Q: This site on a CASTOR ACT domain-containing protein mixes nonpolar side chains, strand backbone able to hydrogen-bond, and scattered charges. How can a 72-residue minibinder cover the greasy parts without leaving the polar groups unpaired?

Target: MSVADHQTLRVLEGRYVLERAVSDVGVAADGEVLAAVRGPDGGARMRRRDEAEDAWVALWNGDEAHPPDATGMLAAIVAPLAAGKVPVWVAASFDGDLVLIPVDRADEACELLRRAGHRVVG

Starting binder: SMKISVKVTLLGEEDGFKDYKLSLQDVDNPSKKAVFYVSVNSKRHLKKMIEVAKILFEHDLYDDPYALFFSN

Structure prediction before any mutation:
Amino acid sequence: MSVADHQTLRVLEGRYVLERAVSDVGVAADGEVLAAVRGPDGGARMRRRDEAEDAWVALWNGDEAHPPDATGMLAAIVAPLAAGKVPVWVAASFDGDLVLIPVDRADEACELLRRAGHRVVG
Amino acid sequence: SMKISVKVTLLGEEDGFKDYKLSLQDVDNPSKKAVFYVSVNSKRHLKKMIEVAKILFEHDLYDDPYALFFSN
Repeated sequence: MSVADHQTLRVLEGRYVLERAVSDVGVAADGEVLAAVRGPDGGARMRRRDEAEDAWVALWNGDEAHPPDATGMLAAIVAPLAAGKVPVWVAASFDGDLVLIPVDRADEACELLRRAGHRVVG
Repeated sequence: SMKISVKVTLLGEEDGFKDYKLSLQDVDNPSKKAVFYVSVNSKRHLKKMIEVAKILFEHDLYDDPYALFFSN
């Protein structure tokens, strides 16, 4: 049984919105930036906005130490969500990974993850 | 178990991160294809992002090419 199939996921405080860098004006809003990606069309950022109605919540798998040679850790979280057609944004980090799910599908997403064998806390 | 072709194109490098374009295509249905952009700081991260991109592609979750992020 792989460690990847039975991870502990913590629901982080806060809500996040996706921002596009669609112009050179840097439509950066106030607030904490959680994650970013660059691209030829300007890329994207996840920013904390606790009052946003089209927001996302973040699941973190980094509270438990993972062996450096562990494989499939992020995939094991994403696969059950994707099979349930839950849109996800993912952010790789040094000490773990973040999976973001729409706030209005969060209860469904957490149930999918628990049925896949994960523990969801928070 | 879809067979997925992945082409990895280096677009640039900044601040220790390399920016890639991932071009995915269903081998048996070539009209199904998608692009994801990623910014990674290691081969391990790149492999991880490719694995996730394939999962999203297989389940038709590829409308947004900027679904794969990095966090400091």

A: Each round tests replacements against the reference, the best design so far. The structures and binding effects are predictions, not measurements, and may be mistaken.

Q: What does F70P do in the binder's fourth strand?

A: It is predicted to impair binding. Proline still lies against target A36 and V37, but the backbone hydrogen bond to A36 disappears. With no amide hydrogen and a constrained backbone, proline probably suits this strand poorly.

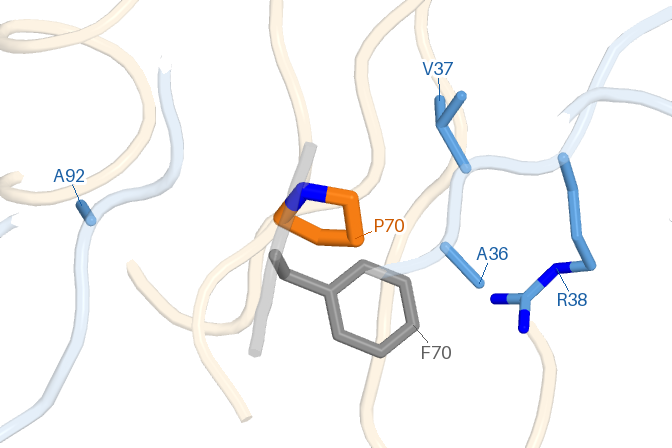
F70P near target A36, V37, R38 and A92, with the old side chain gray, the new one orange and target residues blue. Only one of the repeated predictions is pictured each time, with dashes for its possible hydrogen bonds; the text goes by what most predictions agree on, which may be fewer bonds.

Q: And Y66G, in the loop before that strand?

A: Predicted affinity falls sharply. The tyrosine rests against target V37, G39, D41, G43 and A44 and hydrogen-bonds to the D41 backbone. With glycine, the binder cannot be placed reliably, suggesting that the ring is an anchor.

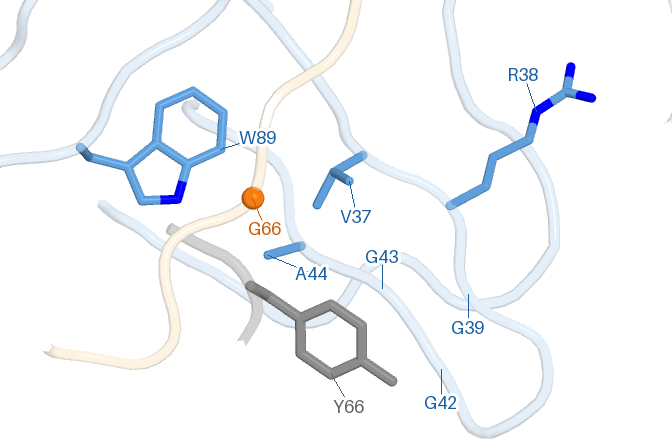
Y66G with target V37, G39, G43, A44 and W89.

Q: What about H59N, at the end of the binder's helix?

A: It is predicted to improve binding and becomes the reference. The smaller asparagine keeps the contact with target A82 and the backbone hydrogen bond to K85, while losing A83. These contacts do not explain the gain.

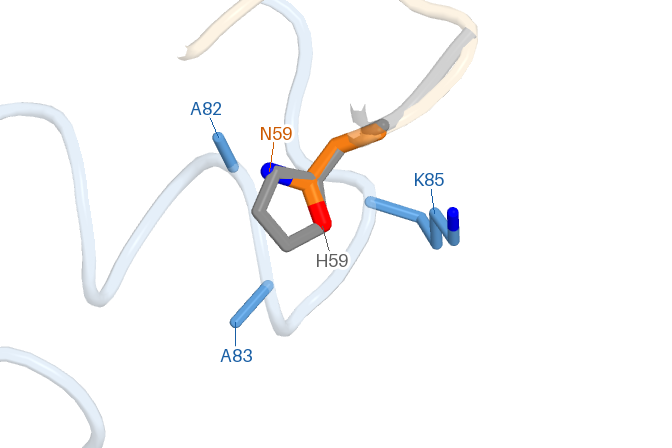
H59N beside target A82, A83 and K85.

Q: How does H45D/I55V/F70P fare?

A: Predicted affinity falls. In the binder's helix, position 45 has no lasting target contact either way, and the shorter V55 loses target A75 while keeping V78 and A79. Position 70 moves from target A92 and S93 to A36 and V37. Proline is a suspect given its earlier result, but the others may contribute.

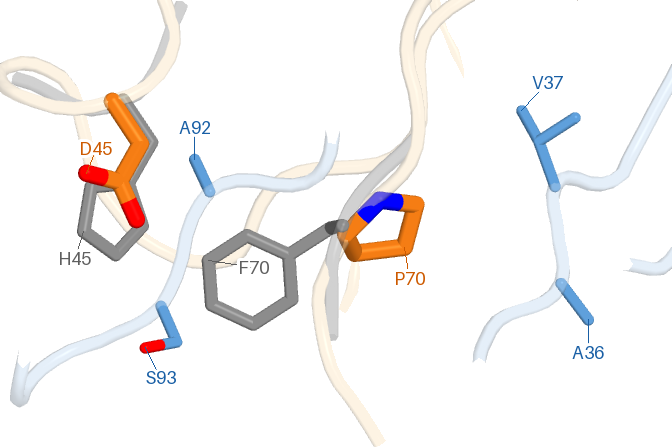
F70P and H45D with target A36, V37, A92 and S93.

Q: What happens with V38A, in the binder's third strand?

A: It is predicted to impair binding greatly. Both residues only graze target V37, so direct contact explains little. Hydrogen bonds from binder E14 to target R38 and binder S71 to target L34 vanish, perhaps because valine supports the fold that positions them.

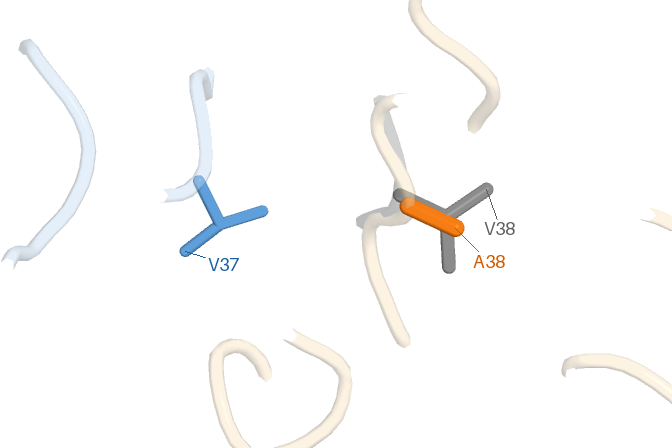
V38A next to target V37.

Q: And S39T/H45D, in the third strand and the helix?

A: Predicted affinity rises, and both join H59N in the reference. Like serine, T39 touches target V37 and hydrogen-bonds to the R38 backbone. Binder D45 and M49 now reach target A92, while binder F70 shifts from there to target A36. Threonine's preference for strands or a better-seated helix could be responsible, but neither replacement is tested alone.

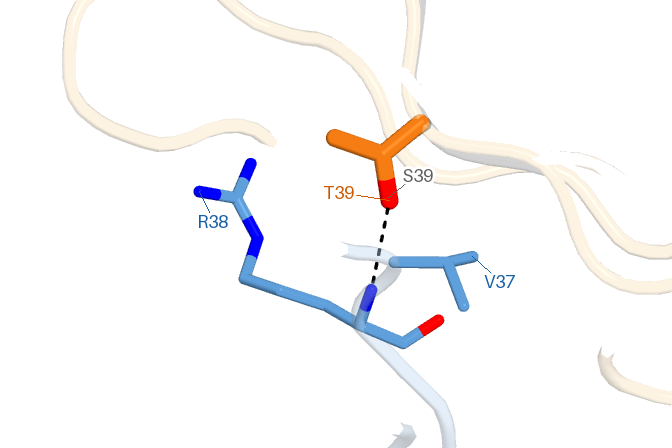
S39T with target V37 and R38.

Q: What does K18M do in the second strand?

A: Predicted affinity is essentially unchanged, so the reference keeps lysine. It only brushes target R38, and methionine finds no steady partner, so this side chain seems peripheral.

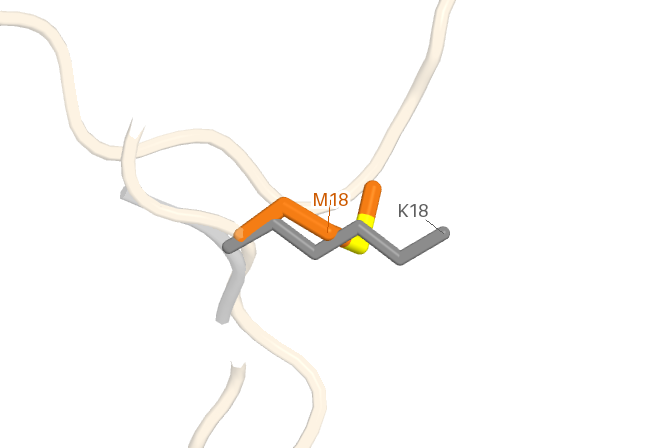
K18M, with no target residue near enough to draw.

Q: What about M49W/F70W?

A: The pair is predicted to impair binding severely. In the reference, the helix residue M49 sits against target V90 and A92, and binder F70 against target A36 and V37. The variant has no trustworthy bound arrangement. Either bulky indole might crowd the interface.

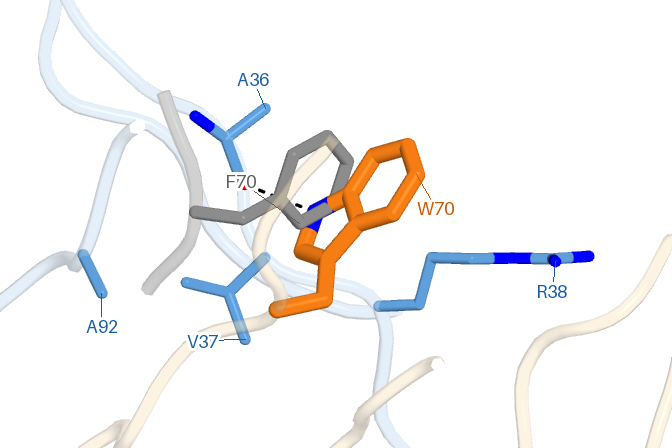
F70W among target A36, V37, R38 and A92.

Q: And A67W, just before the fourth strand?

A: Predicted affinity drops steeply. Alanine touches target W89 and pairs its backbone with V90. Tryptophan loses that hydrogen bond and spreads over target V37, G39, G43 and A44, the surface used by binder Y66. That tyrosine loses target R20 and V37, suggesting that the rings compete for space.

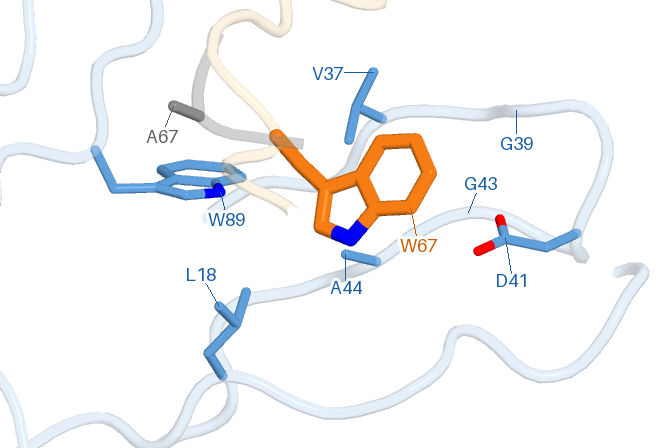
A67W with target V37, G39, G43, A44 and W89.

Q: How does D19Q, in the second strand, turn out?

A: It is predicted to impair binding strongly. Aspartate forms a salt bridge with target R38, whereas neutral glutamine only skims R38 and G39. The backbones of binder E14 and F17 also lose their hydrogen bonds to that arginine, so the charge probably holds it in place for them.

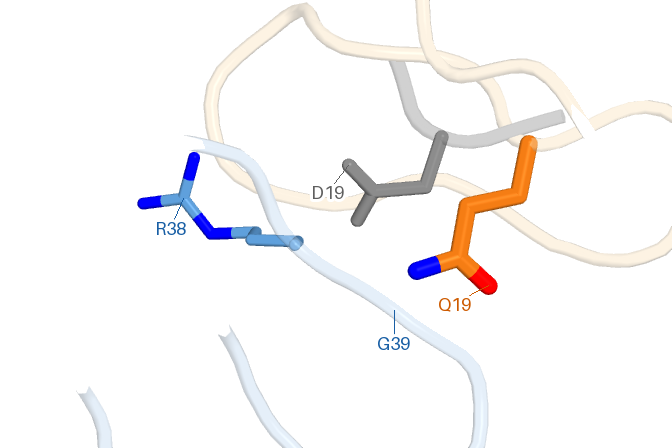
D19Q beside target R38 and G39.

Q: What follows from K48Y, in the helix?

A: A large fall in predicted affinity. Lysine forms a salt bridge with target D97, and with tyrosine no dependable complex emerges. Lost charge, the bulk of a rigid ring, or both may be the cause.

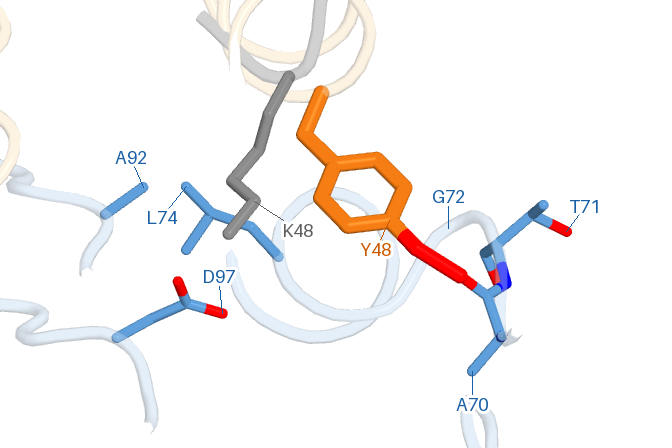
K48Y near target L74, A92 and D97.

Q: What does Y66I do?

A: Predicted affinity falls a long way. In this reference, tyrosine covers target R20, V37, G39, G43 and A44, while isoleucine scarcely reaches V37 and V90. Binder D64 also loses its salt bridge to target R20. Together with Y66G, this suggests that the glycine-rich target loop prefers a long, flat side chain.

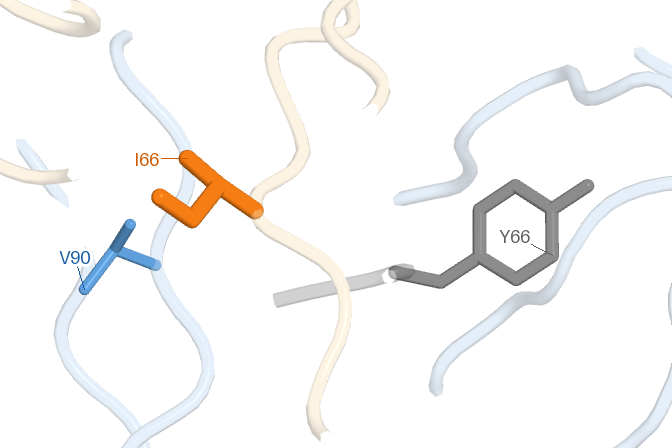
Y66I near target V90, with the old binder laid onto the new pose.

Q: And E51F, in the helix?

A: This replacement is predicted to impair binding greatly. Both side chains touch target A75. Binder M49 loses target V90, and binder F70 trades target A36 for A92, but such modest shifts leave the size of the effect unexplained.

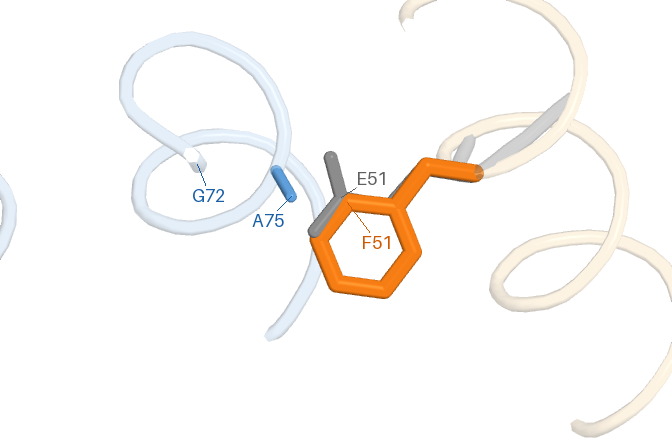
E51F with target G72 and A75.

Q: What about F70L?

A: Predicted affinity holds about level, and phenylalanine stays. Leucine leans on target A92 instead of A36 and V37, yet retains the backbone hydrogen bond to A36. Compared with proline, this suggests that an ordinary strand backbone matters more here than an aromatic ring.

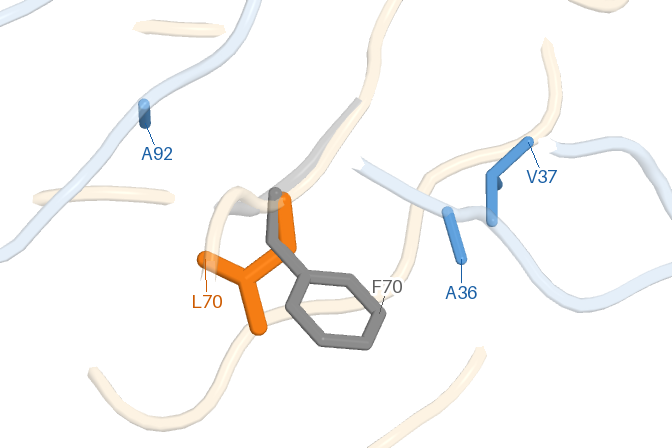
F70L with target A36, V37 and A92.

Q: How does D60Q fare, in the loop after the helix?

A: Predicted affinity falls markedly. The salt bridge to target K85 dwindles to a faint contact, and binder E14 and F17 lose their hydrogen bonds to target R38. The charge pair may help orient the whole binder.

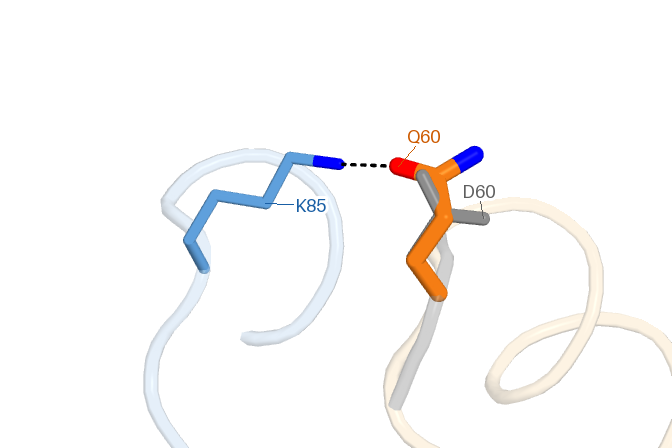
D60Q beside target K85.

Q: What happens with F17W/V52A/A67R?

A: Together they are predicted to improve binding, and all enter the reference. In the second strand, W17 adds contact with target V27 and keeps its backbone bond to R38. R67 preserves the contact with target W89 and the pairing with V90, adding a hydrogen bond to the V88 backbone. In the helix, A52 gives up target V78 and V90 and only grazes L74, while binder R44 gains target F94 and binder K48 gains target A92 and S93. The helix may be settling differently, but no single replacement can be credited.

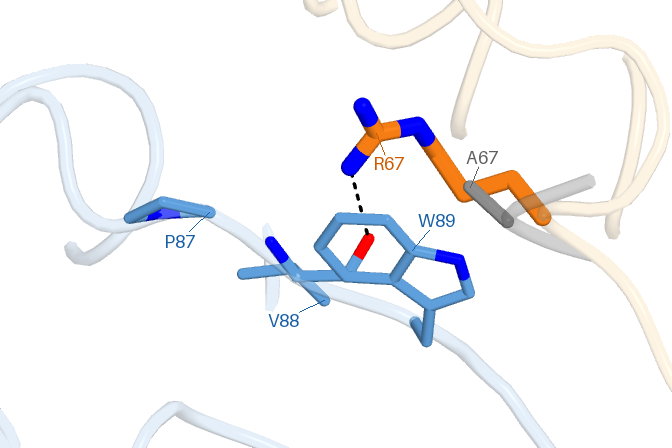
A67R with target P87, V88 and W89.

Q: And L56V/R67M?

A: Predicted affinity falls heavily. Position 56, in the helix, makes only marginal contact either way. M67 lies against target L18, W56 and W89 without the hydrogen bonds to V88 and V90, and the binder shifts on the target. A67W also loses the V90 pairing, which hints at a shared cause, though L56V may contribute.

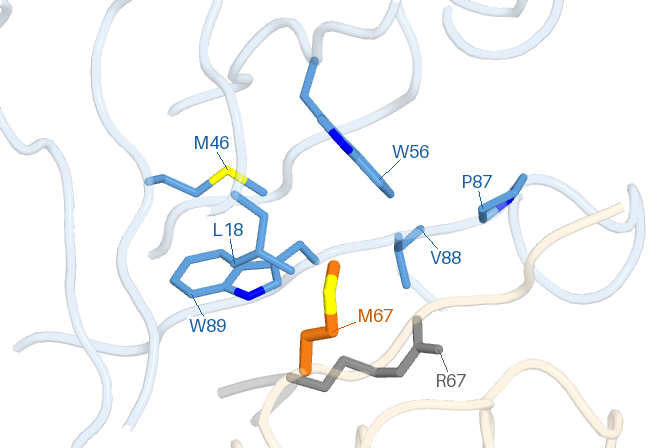
R67M near target L18, W56, V88 and W89.

Q: What does D19E/E51F/Y66R do?

A: It is predicted to impair binding severely, and no credible placement is found. It lengthens the acid paired with target R38, puts a ring at a helix position now without steady contact, and removes the tyrosine lying across the target's glycine-rich loop. Each position is sensitive in earlier rounds, so any could be responsible.

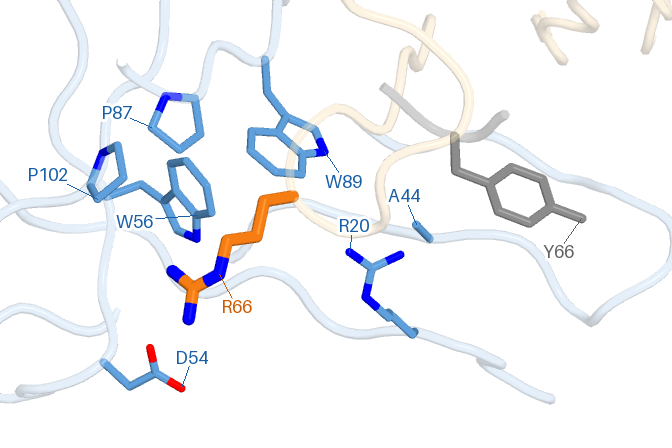
Y66R near target R20, A44, D54 and W89, with the variant laid onto the earlier design's pose.

Q: Which design is best overall?

A: The one carrying F17W/S39T/H45D/V52A/H59N/A67R. Its predicted affinity is far above that of the starting binder, and its interface is modelled with confidence.

Final binder: SMKISVKVTLLGEEDGWKDYKLSLQDVDNPSKKAVFYVTVNSKRDLKKMIEAAKILFENDLYDDPYRLFFSN

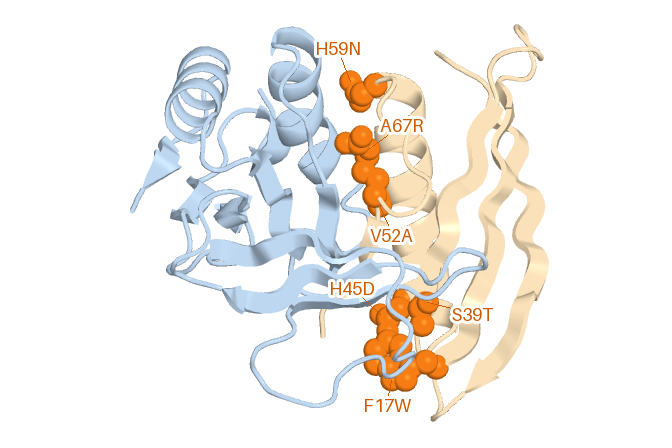
The whole final complex, with the target pale blue, the binder pale orange and side chains that differ from the start as orange spheres.

Q: So what does this target want from a binder?

A: The predictions favor backbone pairing with target V90 and A92 through binder positions 67, 69 and 71. Binder F69, never varied, sits among target A35, V37, M46, W89 and A91, and tyrosine at binder position 66 covers the glycine-rich loop. Position 67 accommodates alanine or arginine, and position 70 phenylalanine or leucine.

Around that center, they favor complementary charges: binder D19 for target R38, binder K48 for target D97, and aspartate at binder position 60, although its bridge to target K85 is not among the final contacts. Binder I55 supplies nonpolar contact with the target helix, asparagine is preferred to histidine at 59, and valine to alanine at 38. Binder W17, T39, D45, A52 and R67 are supported only in combination.

They disfavor proline at 70, glycine or isoleucine at 66, removal of those charges, and aromatic replacements at 48, 51 or 67, as well as tryptophans at 49 and 70 together. Added nonpolar bulk appears to be a poor trade when it costs backbone pairing or a salt bridge.